# Fitting a minibinder to a Nocardiaceae dehydratase

How does a small protein hold on to a surface built from a strand, helices and loops? Backbone groups that give up water need new hydrogen-bond partners, while nonpolar side chains need neighbours of a matching shape. Our target, a dehydratase from Nocardiaceae, poses both problems at once.

The target sequence: MTDTAPTPDLAEFPLRRRGAYFEKFETGKVFPHHWGRSITTADNVLFSTALAHWSPLYLNAEYARAHGHKDSQLNPFLVLCTVVGLSVEDLSESAGPFLGIEECVFERPVYPGDTVRTESVVLDSRPSASRPGYGIVTWRTTAFDQNDEVILRFVRKNLLAGQKLL

The starting binder, 86 residues long: GDIEIKLTLKLNPDFLPDGKKSKEVTVVIRYNDDTGRFSIEATAVTTDDDGDEDVEEVEIDFVATPDNFDSTALLLALQIMKLFFN

Predicted structure:
Amino acid sequence: MTDTAPTPDLAEFPLRRRGAYFEKFETGKVFPHHWGRSITTADNVLFSTALAHWSPLYLNAEYARAHGHKDSQLNPFLVLCTVVGLSVEDLSESAGPFLGIEECVFERPVYPGDTVRTESVVLDSRPSASRPGYGIVTWRTTAFDQNDEVILRFVRKNLLAGQKLL
Amino acid sequence: GDIEIKLTLKLNPDFLPDGKKSKEVTVVIRYNDDTGRFSIEATAVTTDDDGDEDVEEVEIDFVATPDNFDSTALLLALQIMKLFFN
Repeated sequence: MTDTAPTPDLAEFPLRRRGAYFEKFETGKVFPHHWGRSITTADNVLFSTALAHWSPLYLNAEYARAHGHKDSQLNPFLVLCTVVGLSVEDLSESAGPFLGIEECVFERPVYPGDTVRTESVVLDSRPSASRPGYGIVTWRTTAFDQNDEVILRFVRKNLLAGQKLL
Repeated sequence: GDIEIKLTLKLNPDFLPDGKKSKEVTVVIRYNDDTGRFSIEATAVTTDDDGDEDVEEVEIDFVATPDNFDSTALLLALQIMKLFFN
């Protein structure tokens, strides 16, 4: 048996990846990222257990309630990973290396059943001095719950190819 | 050339079990795309309610295969972070 899957037209691919070069990310541009998602107890238990992150705040509802929470708290790293994942759909078209997350502030606890939405704003986009043909894009991502209250914010950076490398 | 990924975050008492005032985590992952070498350095500083600090540090250095380096690097970074949150 041979693999006969058709090869896409390459000329169409570069045009469809308009976010692949850093010059498209102008300072101040806002990306109200795609539909959010609700995060459940099942997500929380799976994530926390898989990482052996045994904090009683995330896995023991009686402990969490004794400490002023209405339910076991969602693991803050699960929330962070969810927020990053929601933003990647808009930013994955940039096709550049992820350089990190800084200034990460967890503003409020999140609980099972809460719905998270995110948006990002470009803080800076400039050519890289150390990697000719590339730029560094910096943006702030802010996550909101279903009541439009901020739950998490951070600054992220990506190294992105410039238009000339296409 | 080296690619550096840096993660910094701070957790306040709302996110920590009893007796902990704050936790600060820094993880630096370096990847050399010429050699496939990963270097991971992680530091977690936990301050308790009495002001005493507990510092945990981890350093890992290895060479990943080209077939799995992106997902392996992410999973290893998450697993290192769990050492600082348990």

Nothing here is measured; all structures and binding effects are computational predictions.

At the outset, the binder's first strand pairs with the target's backbone at Leu99 and Ile101. The following loop lies against target Pro76 and Phe106, while the binder's helix and tail meet target Ala52, His53 and Phe77. Each design is made from the best so far, the current lead, and compared with it.

## 1. Leu7Met + Phe15Val

What does Leu7Met + Phe15Val do to the binder's predicted affinity? Nothing meaningful, so the starting binder remains the current lead.

Strand residue Leu7 rests on target Ile101, and loop residue Phe15 lies among target Pro76, Phe106, Arg108 and Pro109. The variant cannot be placed reliably, so contacts cannot explain why losing the ring makes so little difference.

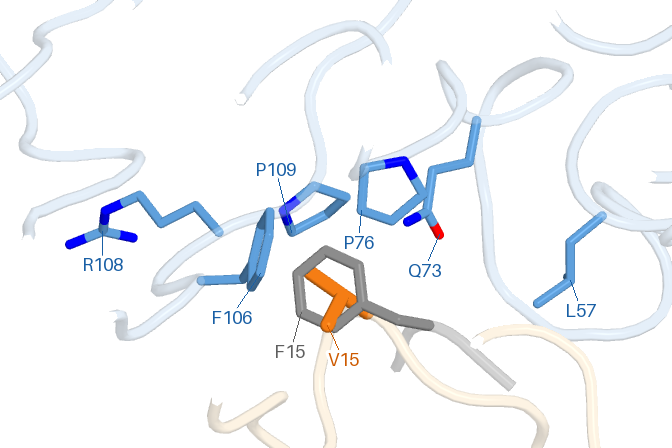
Phe15Val near target Pro76, Phe106 and Pro109, with the old side chain in gray, the new one in orange and target residues in blue. In every panel, a dashed line is a polar contact in that particular model; only those that persist from model to model count as bonds in the text.

## 2. Gln79Leu

What would you expect Gln79Leu to do to the strength of binding, if anything? It is predicted to weaken it, and is dropped.

Gln79, on the binder's helix, only grazes target Leu51. Another leucine might seem a natural partner, but the variant has no dependable pose, and that faint contact does not explain the loss.

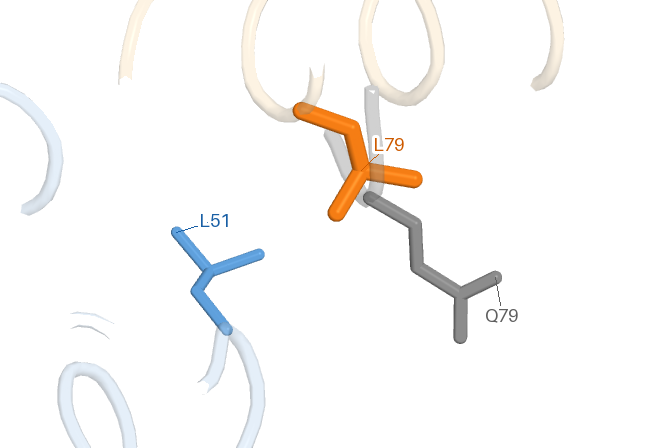
Gln79Leu beside target Leu51.

## 3. Phe85His

True or false: with Phe85His, the binder is no longer predicted to bind as well as the current lead. True, and the replacement is discarded.

In the binder's tail, Phe85 leans on target His53 and Phe77. Histidine keeps a ring but is more polar, which plausibly suits this patch less well, although the new binding geometry is uncertain.

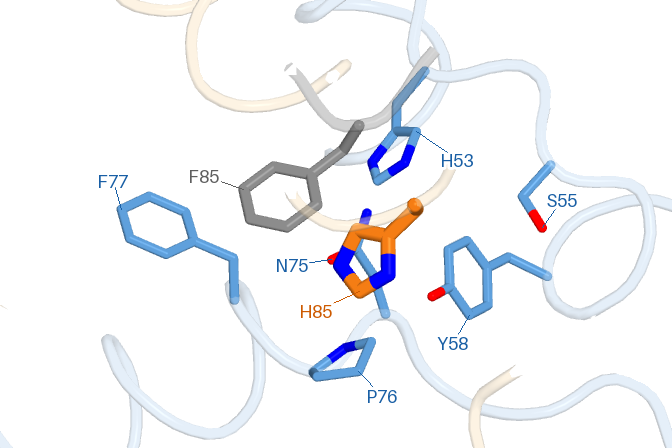
Phe85His among target His53, Pro76 and Phe77.

## 4. Lys6Met + Lys82Leu

What does Lys6Met + Lys82Leu do to computed affinity? It lowers it, so both lysines stay.

Binder Lys6 pairs with target Leu99 and Ile101 through its backbone, as methionine could in principle, and helix residue Lys82 touches target Ala52. Each replacement removes a positive charge, but with both made together and no trustworthy pose, we cannot blame either.

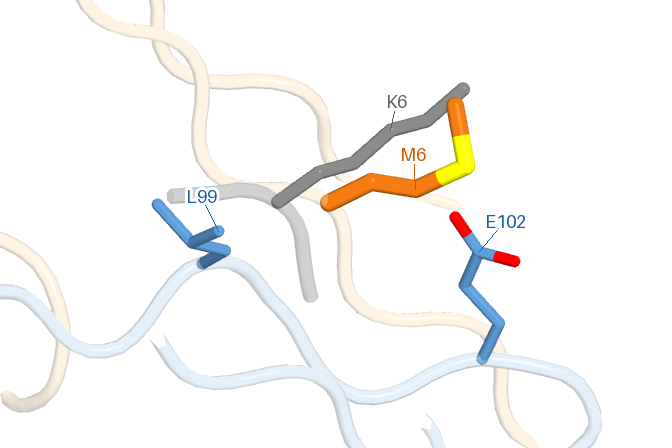
Lys6Met near target Leu99 and Glu102.

## 5. Leu11Trp + Lys82Phe

Tell me how you would expect Leu11Trp + Lys82Phe to affect binding. The prediction is weaker binding, and neither replacement is kept.

Strand residue Leu11 fits against target Pro76 and Phe106, and binder Lys82 against target Ala52. Either large ring might crowd its neighbours, though the variant's position is too uncertain to show this.

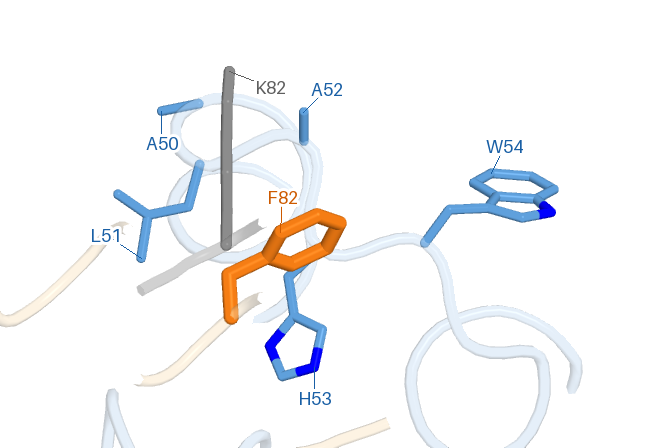
Lys82Phe near target Leu51, Ala52 and His53.

## 6. Thr8Asn + Asn86Leu

True or false: Thr8Asn + Asn86Leu leaves predicted binding below that of the current lead. False; it is about the same, and the lead is unchanged.

Binder Thr8 hydrogen-bonds to the backbone of target Ile101 and Glu103, whereas Asn8 pairs backbone to backbone with target Ile101 and Cys104. In the tail, Leu86 gives up the contact Asn86 has with target Trp54. A gain and a loss may be cancelling.

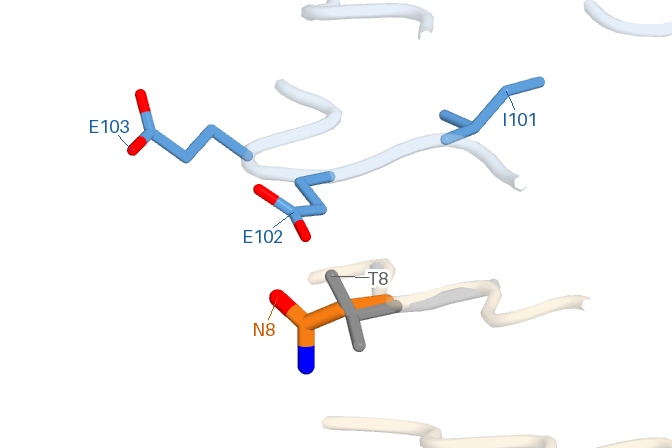
Thr8Asn alongside target Ile101, Glu102 and Glu103.

## 7. Asp2Trp + Ile3Ala

What does Asp2Trp + Ile3Ala do to modelled affinity? It lowers it, and the pair is set aside.

At the start of the binder's strand, Asp2 brushes target Arg131, and Ile3 brushes target Pro97, Leu99 and Arg131. Losing a charge attraction or a good strand-forming residue could matter, but no reliable pose supports either idea.

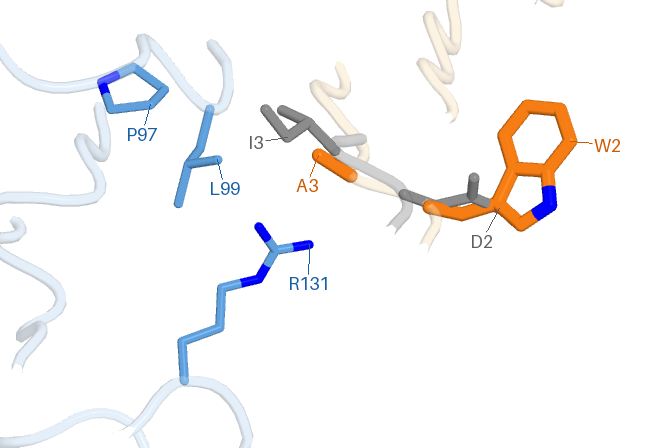
Asp2Trp + Ile3Ala near target Pro97, Leu99 and Arg131, with the variant laid onto the earlier design's pose.

## 8. Leu9Phe

What, if anything, would you expect from Leu9Phe? Predicted binding hardly moves, so Leu9 stays.

On the binder's strand, leucine contacts target Phe77 and Cys104. Phenylalanine keeps Cys104 and trades Phe77 for target Leu80 and Phe106. Contacts also appear elsewhere, including binder Lys10 with target Val105, yet a longer list of contacts brings no clear benefit.

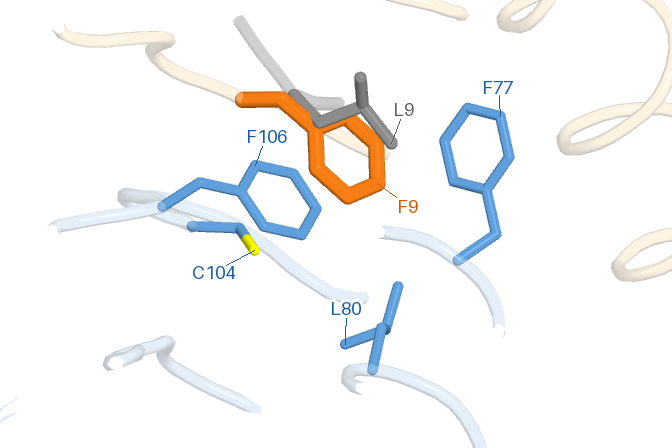
Leu9Phe among target Phe77, Leu80, Cys104 and Phe106.

## 9. Leu9Phe + Phe15Tyr

True or false: with Leu9Phe + Phe15Tyr, computed binding falls short of the current lead's. False; it holds steady, and neither replacement is adopted.

Binder Phe9 sits as in the previous design. Tyr15 keeps most of the loop's packing and hydrogen-bonds to the backbone of target Arg108, but loses target Pro109 and a bond to target Tyr58. The exchange appears roughly even.

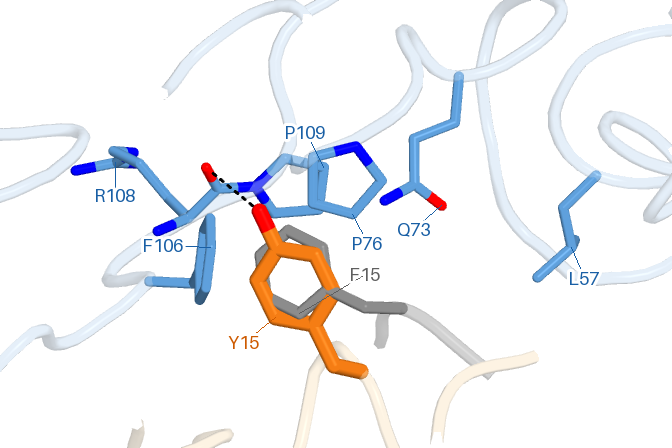
Phe15Tyr near target Pro76, Phe106 and Arg108.

## 10. Leu7Phe + Pro17Ser + Leu74Phe

What does Leu7Phe + Pro17Ser + Leu74Phe do to predicted affinity? It raises it, and this design becomes the current lead.

Binder Phe7 keeps target Ile101 and adds target Phe98. On the helix, Phe74 reaches target Cys81, where leucine has no lasting contact. In the loop, Ser17 gives up proline's faint touches around target Leu57. The larger rings plausibly fill spare nonpolar space, but no replacement is tested alone.

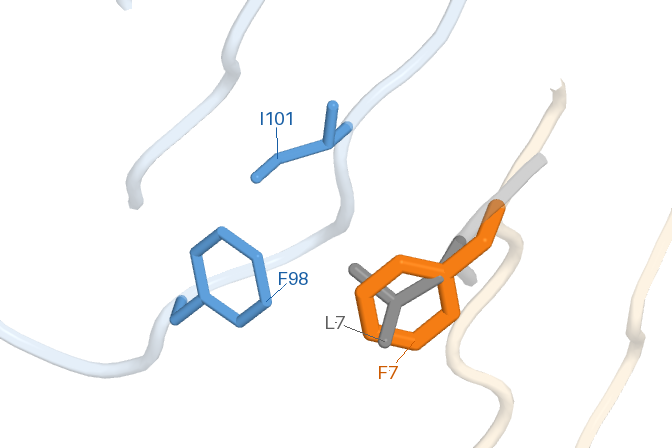
Leu7Phe beside target Phe98 and Ile101.

## 11. Thr8Ile + Leu78Tyr + Gln79Val

How would you expect binding to respond to Thr8Ile + Leu78Tyr + Gln79Val? It is predicted to weaken greatly, so the current lead stands.

Binder Thr8 takes part in the strand pairing, Leu78 presses on target Leu51 and Phe77, and Gln79 skims that same leucine. Tyrosine's bulk and hydroxyl may fit poorly there, and valine is a poor helix former. With no credible pose, the cause remains open.

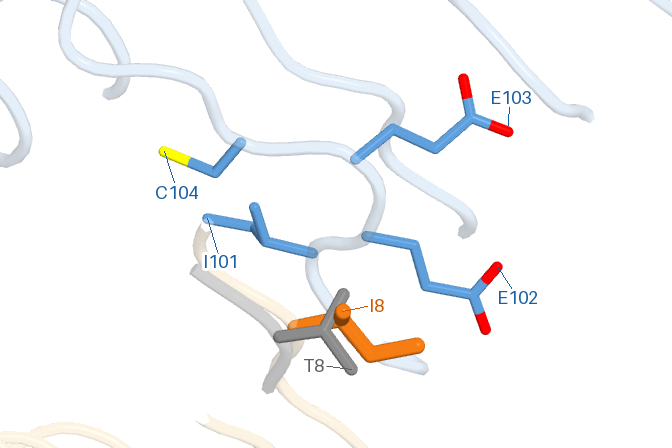
Thr8Ile alongside target Ile101, Glu103 and Cys104.

## 12. Asp70Phe + Gln79Met

True or false: Asp70Phe + Gln79Met is predicted to bind less well than the current lead. False; it does about as well, and is not carried forward.

Both helix positions turn glancing contacts into packing, Phe70 on target Pro97 and Met79 on target Leu51. Why this added nonpolar contact earns nothing is unclear.

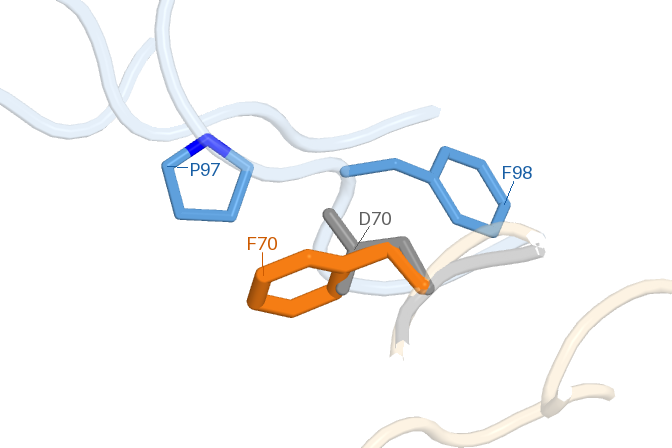
Asp70Phe beside target Pro97 and Phe98.

## 13. Thr8Asn + Phe15Leu

What does Thr8Asn + Phe15Leu do to computed affinity? It raises it, and both replacements enter the current lead.

Binder Asn8 preserves threonine's hydrogen bonds to the target strand. Binder Phe15 by now contacts only target Pro76 and Phe106, while Leu15 also reaches target Arg108 and Pro109, and binder Asn12 gains a bond to target Glu107. The smaller side chain may let the loop settle better, though the credit belongs to the pair.

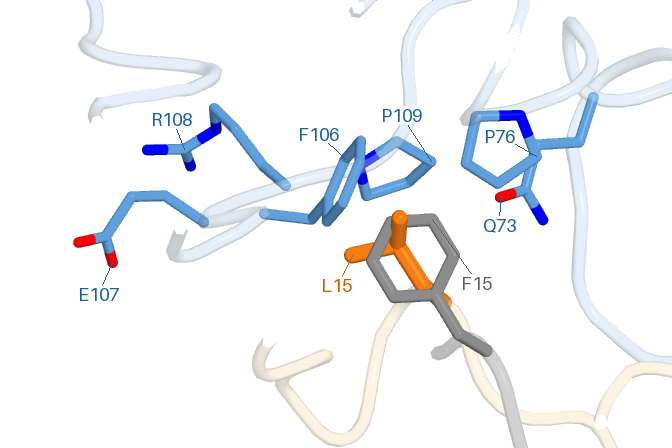
Phe15Leu among target Pro76, Phe106, Arg108 and Pro109.

## 14. Leu11Phe

Tell me what you would expect Leu11Phe to do to binding. It is predicted to strengthen it, and joins the current lead.

Binder Leu11 touches only target Phe106 at this stage; phenylalanine spans target Pro76, Phe77 and Phe106. This replacement comes alone, and its ring seems to bridge the target's helix and strand. Tryptophan in design 5 may be too large, but it comes with another replacement and on an earlier lead.

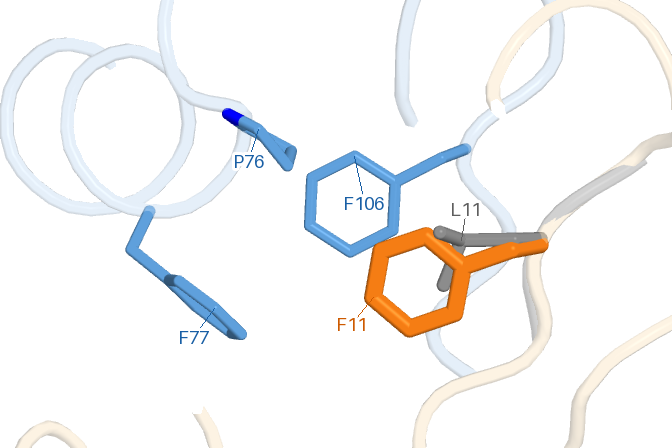
Leu11Phe among target Pro76, Phe77 and Phe106.

## 15. Asn12His + Phe85Leu

True or false: with Asn12His + Phe85Leu, modelled binding is poorer than the current lead's. False; it improves, and this design takes over.

In the loop, His12 keeps the backbone pairing with target Phe106 and still lies against target Glu107, but loses its hydrogen bonds to that glutamate. Leu85 packs against target His53 and Pro76 as well as Phe77, and binder Asn86 gains a bond to target Tyr58. Taken with design 3, this suggests that position 85 needs nonpolar character more than a ring, though His12 may contribute.

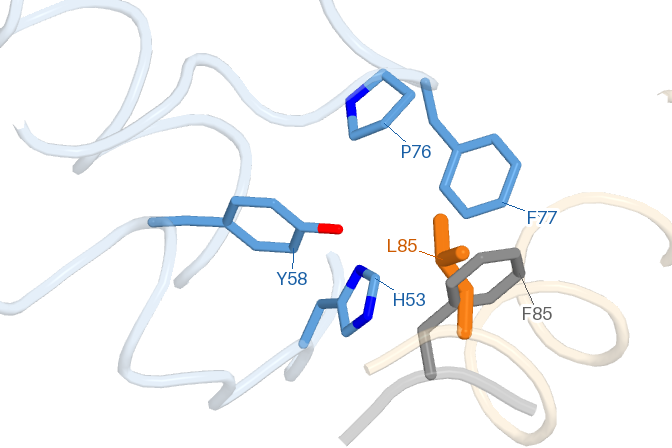
Phe85Leu among target His53, Tyr58, Pro76 and Phe77.

## 16. Leu85Pro + Asn86Met

What does Leu85Pro + Asn86Met do to predicted affinity? It lowers it sharply, and both replacements are rejected.

The binder's tail still makes backbone hydrogen bonds, but Pro85 loses leucine's packing against target His53, Pro76 and Phe77. Met86 touches target His53 but lacks asparagine's side-chain bond to target Tyr58. Either loss could matter, as could proline's constraint on the backbone.

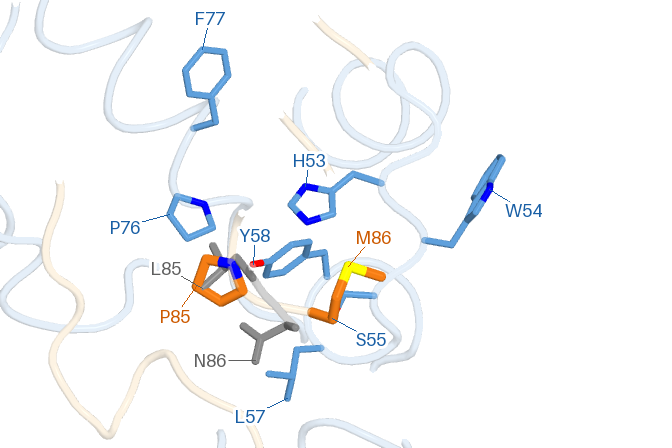
Leu85Pro + Asn86Met near target His53, Tyr58, Pro76 and Phe77.

## 17. Leu78Gln

What would you expect Leu78Gln to do to the strength of binding? The prediction is a large loss, so Leu78 stays.

From the binder's helix, leucine covers target Phe77. Glutamine lies against target Ala52 instead, and hydrogen bonds to target Gln73 and Phe98 vanish elsewhere. A polar amide is probably a poor cover for that ring, and the disturbance seems to spread.

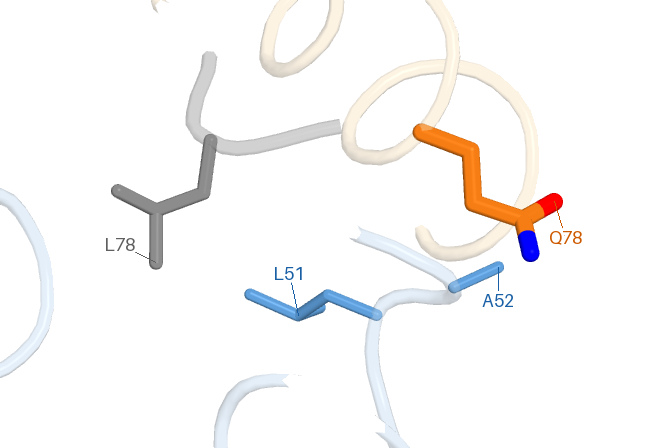
Leu78Gln near target Leu51 and Ala52, with the old binder laid onto the new pose.

## 18. Phe74Gln + Asn86Thr

True or false: with Phe74Gln + Asn86Thr, the binder is no longer expected to bind as well as the current lead. True, by a wide margin, and the lead is retained.

Binder Phe74 rests on target Cys81 and Phe98, whereas Gln74 finds no stable partner. Thr86 still bonds to target Tyr58, though the bond to target Ser55 goes. Lost nonpolar packing is the likelier cause, but the two replacements are not separated.

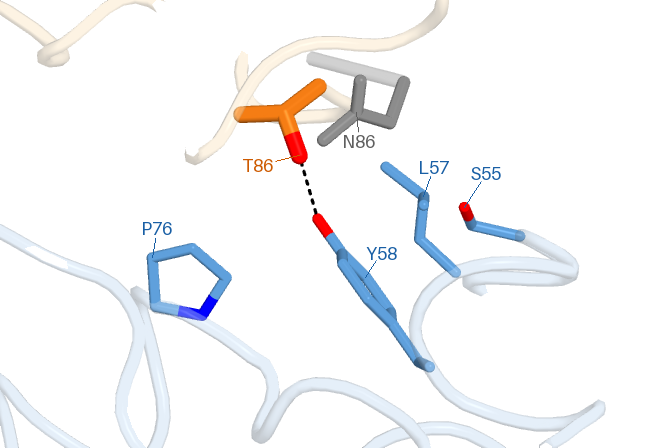
Asn86Thr near target Ser55, Leu57 and Tyr58.

## What does this target want from a binder?

The best overall is design 15, predicted to bind far better than the start and with a confidently modelled interface. It carries Leu7Phe + Thr8Asn + Leu11Phe + Asn12His + Phe15Leu + Pro17Ser + Leu74Phe + Phe85Leu.

Its sequence: GDIEIKFNLKFHPDLLSDGKKSKEVTVVIRYNDDTGRFSIEATAVTTDDDGDEDVEEVEIDFVATPDNFDSTAFLLALQIMKLFLN

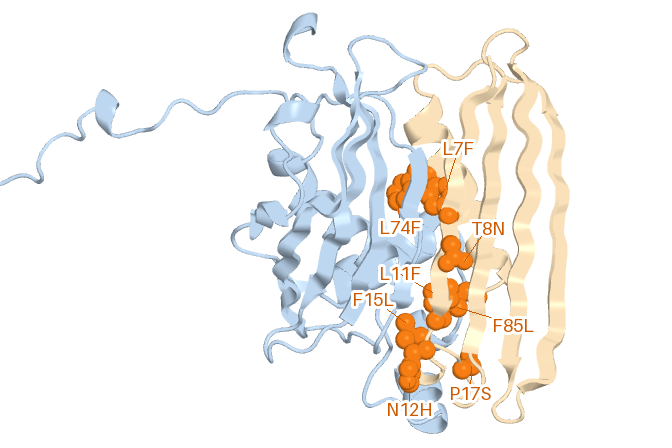
The whole final complex, with the target in pale blue, the binder in pale orange and side chains that differ from the start as orange spheres.

The predictions favor a binder whose backbone at positions 6, 8, 10 and 12 pairs with target Ile101, Cys104 and Phe106, flanked by well-fitted nonpolar side chains. Binder Phe11 and Leu78, both against target Phe77, have the clearest support from single replacements. Phenylalanines at 7 and 74 near target Phe98, and leucines at 15 and 85 near target Pro76, are favored in combination with other changes. Binder position 9 accepts leucine or phenylalanine, while Lys82 and Asn86 supply hydrogen bonds to the target between Leu51 and Tyr58.

The predictions disfavor polar side chains at binder positions 78 and 85, and probably at 74. Proline at 85, tryptophan at 11, tyrosine at 78 and nonpolar replacements for Lys82 are suspect, though each is seen only alongside other changes. Making positions 70 and 79 greasier brings no computed gain, so nonpolar bulk is best placed where the target has a matching surface to receive it.